Designing a minibinder against a Psychrobacter DUF2730 family protein

The target is a DUF2730 family protein from an unclassified Psychrobacter.

Target sequence: MTVFNETTKRDIMQKYDIQLAKFAFDIVQTVVMVGISIYVWLMTNHKANSTRIRDLESRHDSEIDELDTRLTSIETKLDAMPNQQSMNTLHKRINSQSQTLHKIEGELKGIADNNAMILEKLLKN

Starting binder: SSEEERERRERRRAIRFYRKLIKIKEEQLKQTKNPRQRRVIRKQLRIARKLLNSAEEEDAADS

The predicted pose of the binder on its target:
Amino acid sequence: MTVFNETTKRDIMQKYDIQLAKFAFDIVQTVVMVGISIYVWLMTNHKANSTRIRDLESRHDSEIDELDTRLTSIETKLDAMPNQQSMNTLHKRINSQSQTLHKIEGELKGIADNNAMILEKLLKN
Amino acid sequence: SSEEERERRERRRAIRFYRKLIKIKEEQLKQTKNPRQRRVIRKQLRIARKLLNSAEEEDAADS
Repeated sequence: MTVFNETTKRDIMQKYDIQLAKFAFDIVQTVVMVGISIYVWLMTNHKANSTRIRDLESRHDSEIDELDTRLTSIETKLDAMPNQQSMNTLHKRINSQSQTLHKIEGELKGIADNNAMILEKLLKN
Repeated sequence: SSEEERERRERRRAIRFYRKLIKIKEEQLKQTKNPRQRRVIRKQLRIARKLLNSAEEEDAADS
């Protein structure tokens, strides 16, 4: 019984760690993807045709509502986190993504600079 | 000791990331008028601030 209980306990703890890892990855990925998408969209659609903007906004409303629901779920799970060790694990996983975010930030700035140049040329014409 | 120093470095990198994310989202909120998008950005800010507060509290406790 003791060997069986240890194995079962270990399996449950491993499953919890895997779920925490998936939760952490989902938070980081969601935050990064949404931040990048909104930033690029604002920079590129600054002067876009108002009719196209309304069409895009309508299609985006459904995606925004889905994201809103996911963020509420993430916040609820974050508030329910059981201990500081779980929070430290989350910080470590988010930090491991920081190099990817620095690369994305550089790419975003390059896109924004390029879009500003394109917009300037369009306005001259 | 070495592991503790590594944990402190990783925590401080996370703090810098959360601060940057908050700054970006605050700027996006200033330029966003769509109520649905504003609600989402505010939720993102709330989550990022909770993460930042947790990391800063742990960093202060280690000081």

All structures and binding outcomes here are computed predictions, not measurements.

Is R36K/E58M likely to make the starting binder, our first template, stickier toward the target?

Result: Yes, likely much stickier. Both edits lie in the binder's second helix. Lys36 keeps the arginine's salt bridges to target Asp61 and Asp65. Glu58 only grazed target Gln84 and Asn88, whereas Met58 packs against both, plus Met87 and His91. A flexible, nonpolar side chain plausibly suits that patch, though neither edit is tested alone. This candidate becomes the template.

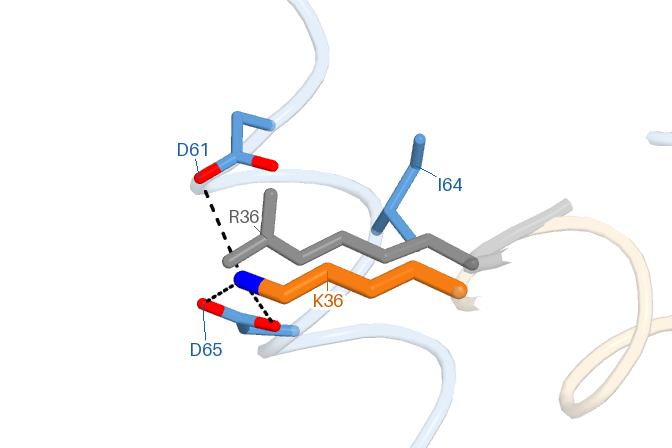
R36K near target Asp61, Ile64 and Asp65, with the old side chain gray, the new one orange and target residues blue. Only one of the repeated predictions is pictured each time, with dashes for its possible hydrogen bonds; the description keeps to bonds found in a majority of the models.

Is Y18R/K20E, in the first helix, predicted to be deleterious to binding?

Result: Yes, severely, and the candidate is dropped. Tyr18 hydrogen-bonds to target His91 and packs on it and Ile94, while Lys20 merely brushes Glu105 and a few other target residues. The candidate has no reliable pose, so any harm from losing the ring or reversing the charge can only be inferred.

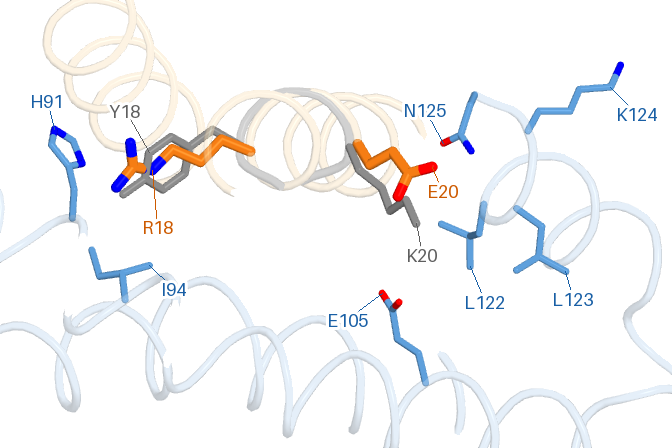
Y18R/K20E laid onto the template's pose, near target His91, Ile94, Glu105 and Leu122 through Asn125.

Could you say whether Q28L, in the first helix, is predicted to favor binding?

Result: Neutral, neither favorable nor harmful. Gln28 rests on target Tyr39, and Leu28 rests on Ile38 instead, apparently an even trade. The template stays.

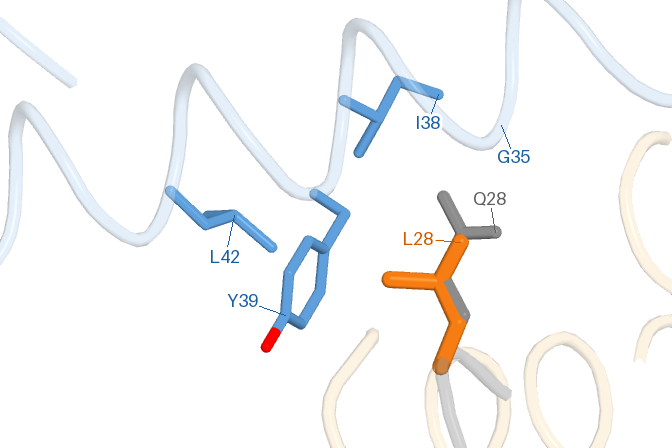
Q28L near target Gly35, Ile38, Tyr39 and Leu42.

What does R13Y/A55H, one edit in each helix, do to predicted binding?

Result: It weakens binding greatly and is set aside. Arg13 packed on target Asn95; Tyr13 reaches Leu101, His102 and Glu105, hydrogen-bonding to the last. His55 adds a hydrogen bond to target His91, where alanine only packed. But the pose shifts and binder Tyr18 loses its grip on His91, which may cost more than the new contacts repay.

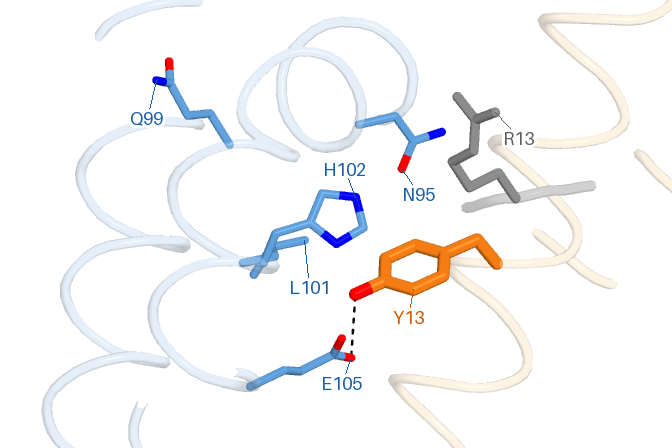
R13Y near target Asn95, Gln99, Leu101, His102 and Glu105.

Would you expect Y18N/I47R to loosen the binder's hold?

Result: Yes, the predicted hold loosens sharply, and no dependable pose emerges. In the template, second-helix Ile47 lies against target Val31, Leu71, Ile74 and Glu75. That mostly greasy patch probably suits arginine poorly, and asparagine lacks the ring that Tyr18 sets against target His91. Either edit could be responsible; neither is kept.

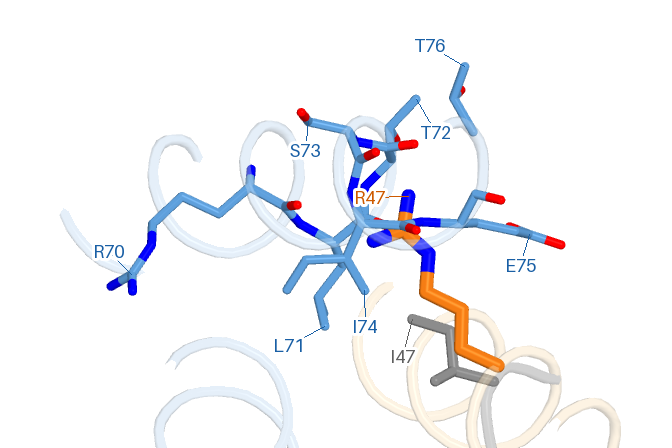
I47R laid onto the template's pose, beside target Arg70 through Thr76.

Is the E10D/S54F variant predicted to bind more tightly than the template?

Result: No; predicted binding is far weaker, with no trustworthy pose. First-helix Glu10 hardly reaches target Asn95, while second-helix Ser54 hydrogen-bonds to His91. Phenylalanine cannot make that bond and may crowd the site, although its effect cannot be separated from that of E10D. The template stays.

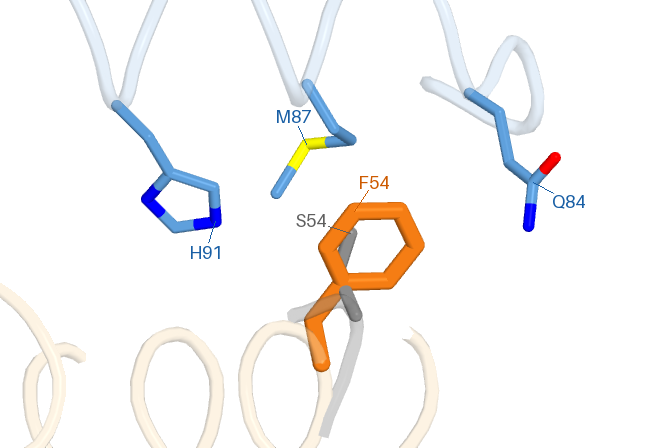
S54F near target Gln84, Met87 and His91.

Is L51I, in the second helix, likely to make the binder stickier?

Result: No, likely far less sticky, so leucine stays. Leu51 nestles against target Leu78, His91 and Ile94, and with isoleucine the binder finds no convincing pose. Isoleucine is just as greasy but branches nearer the backbone and favors helices less, which suggests that shape matters here.

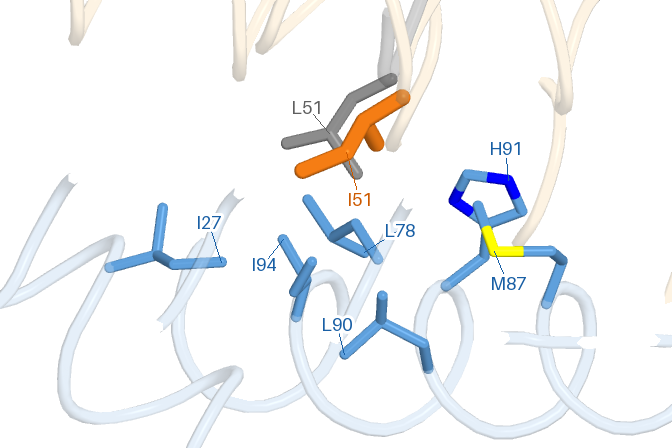
L51I near target Ile27, Leu78, Met87, Leu90, His91 and Ile94.

Is K25N, in the first helix, predicted to be deleterious?

Result: No; it is predicted to be advantageous and joins the template. Lys25 packed on target Val31 and hydrogen-bonded to its backbone, whereas Asn25 makes no lasting contact. Elsewhere, binder Gln37 gains packing on target Ile38 and a hydrogen bond to His60, while binder Gln44 loses its bond to the backbone of target Thr30. The shorter side chain may let the helices settle better, but the contacts give no clear explanation.

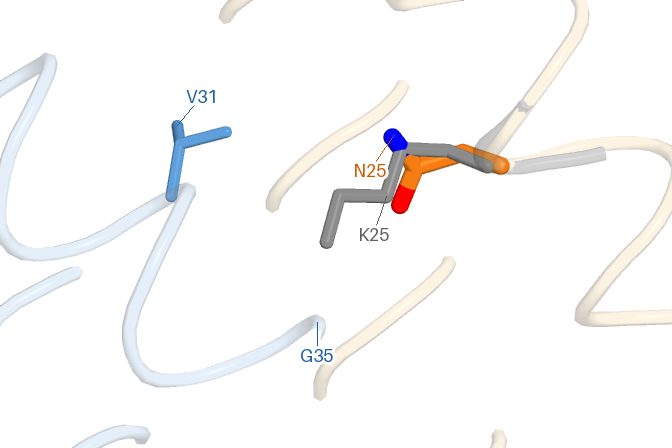
K25N near target Val31 and Gly35.

Sorry to bother you, but is K36N predicted to be a favorable change?

Result: It is predicted to be neutral, and is not kept. Lys36 forms salt bridges with target Asp61 and Asp65, while Asn36 only skims Asp61 and Ile64. Those bridges seem dispensable, perhaps because water competes for them.

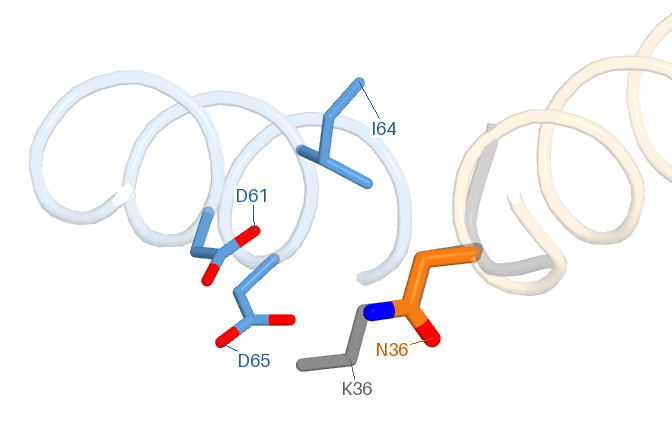
K36N near target Asp61, Ile64 and Asp65.

What does E10Q/K50E do to predicted binding?

Result: It weakens binding drastically, leaving no credible pose. Glu10 sits at the fringe, near target Lys92 and Asn95. Second-helix Lys50 packs on target Glu75 and Leu78 and pairs with the charges of Glu75 and Asp79. A glutamate there would plausibly be repelled, though it is not tested alone. Both edits are discarded.

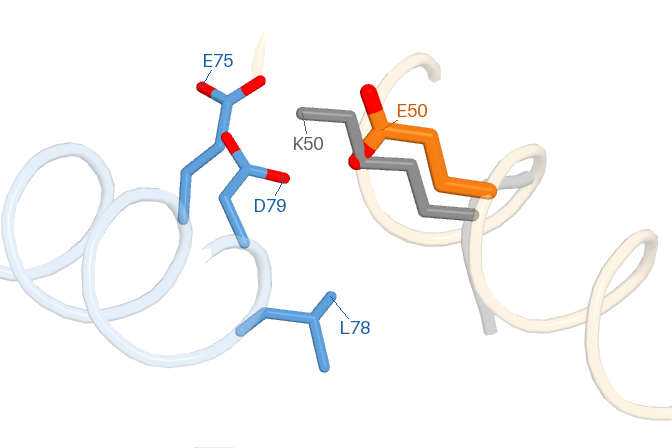
K50E laid onto the template's pose, near target Glu75, Leu78 and Asp79.

Would you expect K36V to loosen the hold?

Result: No, the predicted hold is about unchanged. Val36 gives up the lysine's salt bridges and packs on target Ile64, while binder Arg39 picks up a bridge to target Asp65. Position 36 again appears tolerant, and the template keeps lysine.

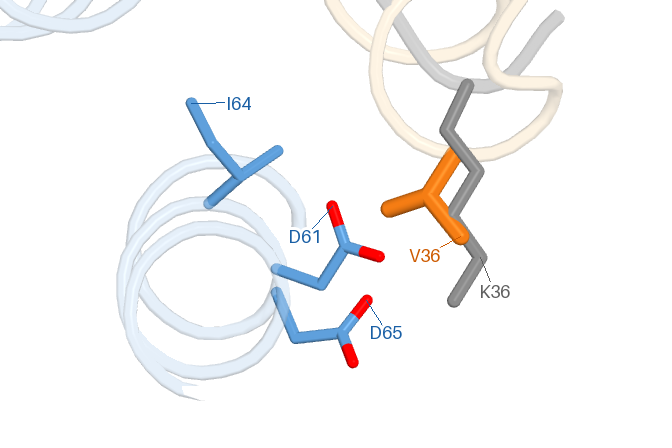
K36V near target Asp61, Ile64 and Asp65.

Is Q28L, now alongside Asn25, predicted to bind more tightly than the template?

Result: No, predicted binding is essentially unchanged. Gln28 packs on target Ile38 in this template, and Leu28 only brushes Gly35, Ile38 and Leu42. Leucine alone seems to find no snug fit, and it is not adopted here.

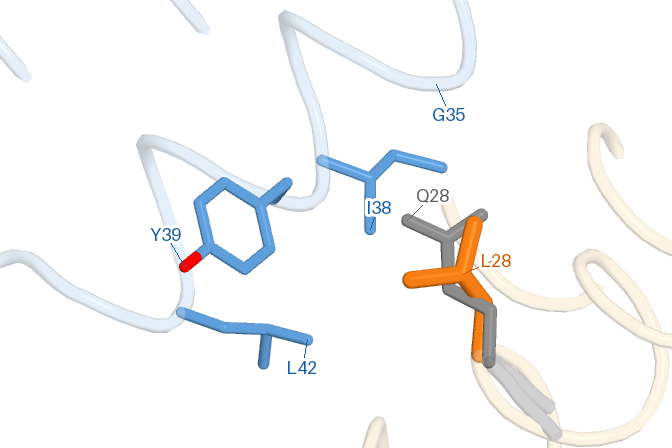
Q28L near target Gly35, Ile38, Tyr39 and Leu42.

Is R13M likely to make the binder stickier?

Result: No, likely unchanged. Arg13 lightly touches target Asn95 and Gln99, and Met13 packs on Gln99. The charge seems to matter little at this edge of the interface. The template stays.

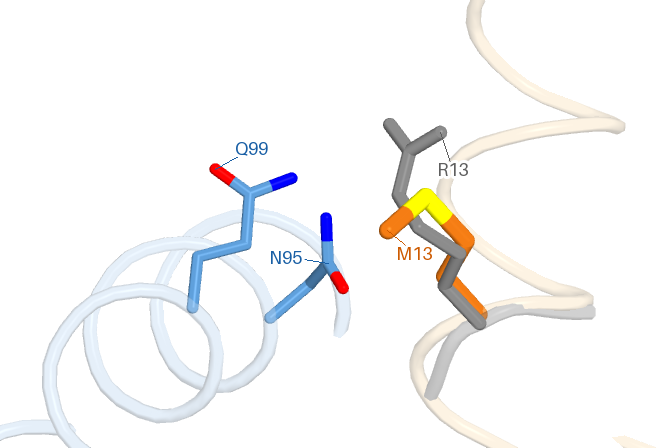
R13M near target Asn95 and Gln99.

Is Y18T/R39Q/V40R/K50Y predicted to be deleterious?

Result: Yes, heavily, and no reliable pose remains. The edits remove the Tyr18 ring along with second-helix salt bridges from Arg39 to target Asp68 and from Lys50 to Glu75 and Asp79. They also put a long, charged residue where Val40 fits against target Val34, Asp68 and Leu71. The blame cannot be divided, and all are dropped.

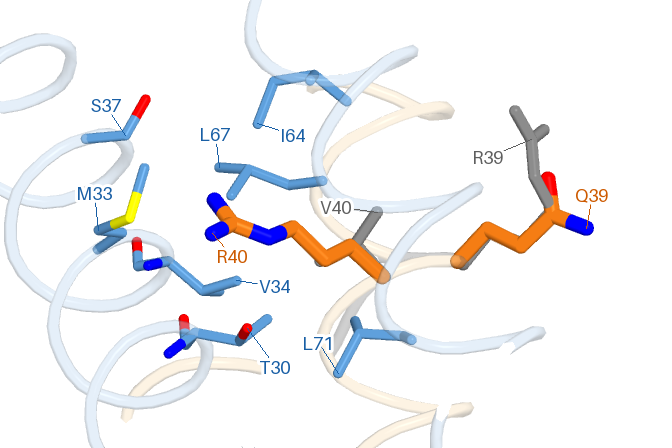
V40R/R39Q laid onto the template's pose, near target Thr30, Met33, Val34, Ser37, Ile64, Leu67 and Leu71.

Could you say whether I24F/Q28L/Q44A/A48L is predicted to favor binding?

Result: Yes, it is favorable in the model and becomes the template. In the first helix, Phe24 reaches target Gly35, where Ile24 made no stable contact, and Leu28 covers Gly35, Ile38 and Tyr39, where glutamine met only Ile38. In the second, Ala44 surrenders the glutamine's packing on target Val31 and Val34, while Leu48 reaches Val31, which Ala48 did not. Larger nonpolar side chains plausibly suit this hydrophobic target helix. Q28L was neutral alone, and the credit belongs to the set.

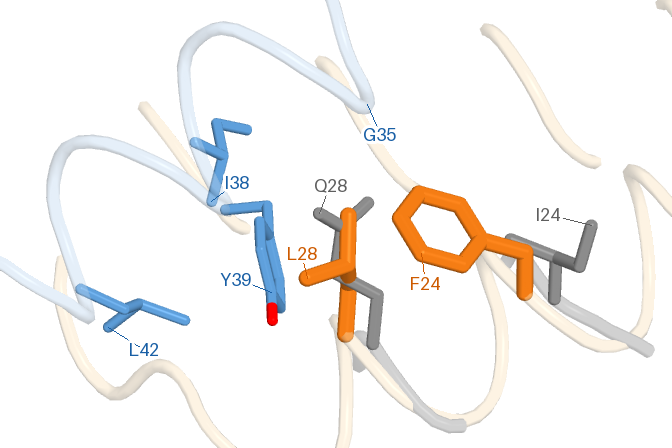
Q28L/I24F near target Gly35, Ile38, Tyr39 and Leu42.

What does K43E, in the second helix, do to predicted binding?

Result: It weakens binding severely, and the pose becomes uncertain. Lys43 packs on target Asp68 and Leu71, forms a salt bridge with Asp68 and hydrogen-bonds to Thr72. Glutamate probably turns attraction to this acidic stretch into repulsion. Lysine stays.

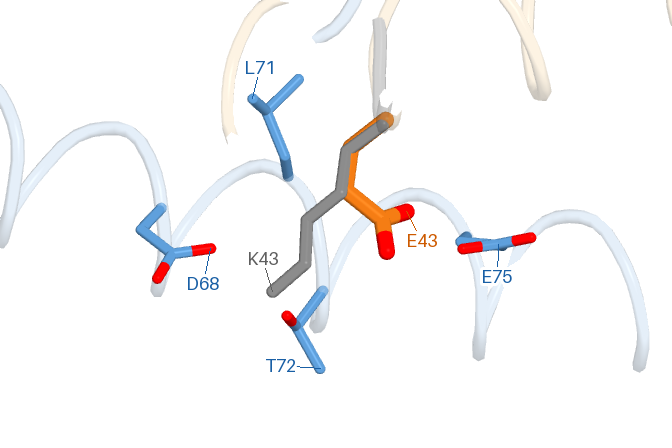
K43E laid onto the template's pose, near target Asp68, Leu71, Thr72 and Glu75.

Would you expect A14S/Y18R, both in the first helix, to loosen the hold?

Result: Yes, the predicted hold loosens greatly, and the binder docks differently. Ala14 and Tyr18 sat by target His91. Ser14 now grazes target Asp26 and Thr30, while Arg18 forms a salt bridge with Asp26, hydrogen-bonds to Gln29 and Thr30, and packs on Met33. These contacts apparently cannot replace the original fit, and the template stays.

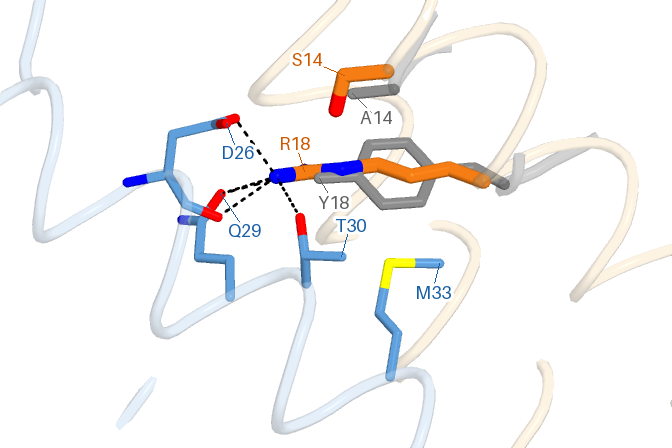
Y18R/A14S with the old binder laid onto the new pose, near target Asp26, Gln29, Thr30 and Met33.

Is the K20R variant predicted to bind more tightly than the template?

Result: No, predicted binding is essentially unchanged. Both side chains are positive and make only glancing contact with target His102, so little differs. Lysine stays.

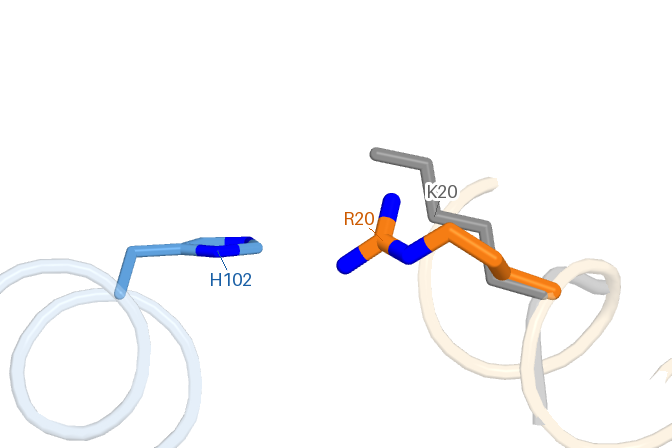
K20R near target His102.

Is Y18L likely to make the binder stickier?

Result: No, likely less sticky. Leu18 keeps neither the tyrosine's hydrogen bond to target His91 nor its packing on His91 and Ile94, and binder Leu51 also slips off His91. This lone edit suggests that greasiness cannot replace the ring's reach and hydroxyl group. Tyrosine stays.

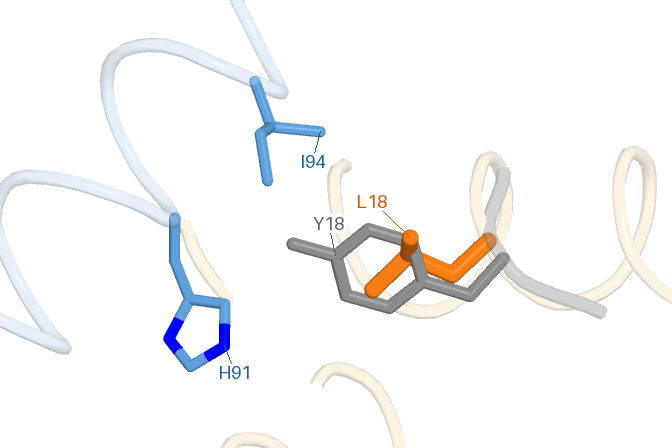
Y18L near target His91 and Ile94.

The best design overall carries I24F/K25N/Q28L/R36K/Q44A/A48L/E58M. It has a confidently modelled interface and is predicted to bind far better than the starting binder.

Final binder: SSEEERERRERRRAIRFYRKLIKFNEELLKQTKNPKQRRVIRKALRILRKLLNSAEEMDAADS

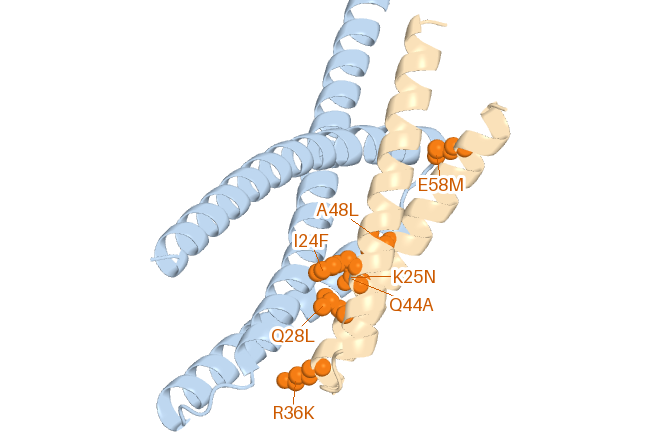
The final complex, with the target pale blue, the binder pale orange and side chains that differ from the start shown as orange spheres.

What does this target want from a binder? Around target His91 and Ile94, the predictions favor tyrosine at binder position 18 and leucine at 51, with Phe17, Ser54, Ala55 and Met58 making supporting contacts. Along the acidic stretch from target Asp68 to Asp79, they favor a positive charge at binder position 43 and probably at 50, accompanied by Arg39 and Arg46, with nonpolar Val40 and Ile47 against target Leu71. Facing target Val31 through Tyr39, they favor binder Phe24, Leu28, Ala44 and Leu48 as a set, and asparagine over lysine at 25.

Binder positions 13, 20 and 36 tolerate the single edits tried. The predictions argue against replacing Tyr18, putting isoleucine at 51 or reversing the charge of Lys43. With less certainty, since these came with other edits, they also argue against arginine at 40 or 47, glutamate at 50 and larger side chains at 54 or 55.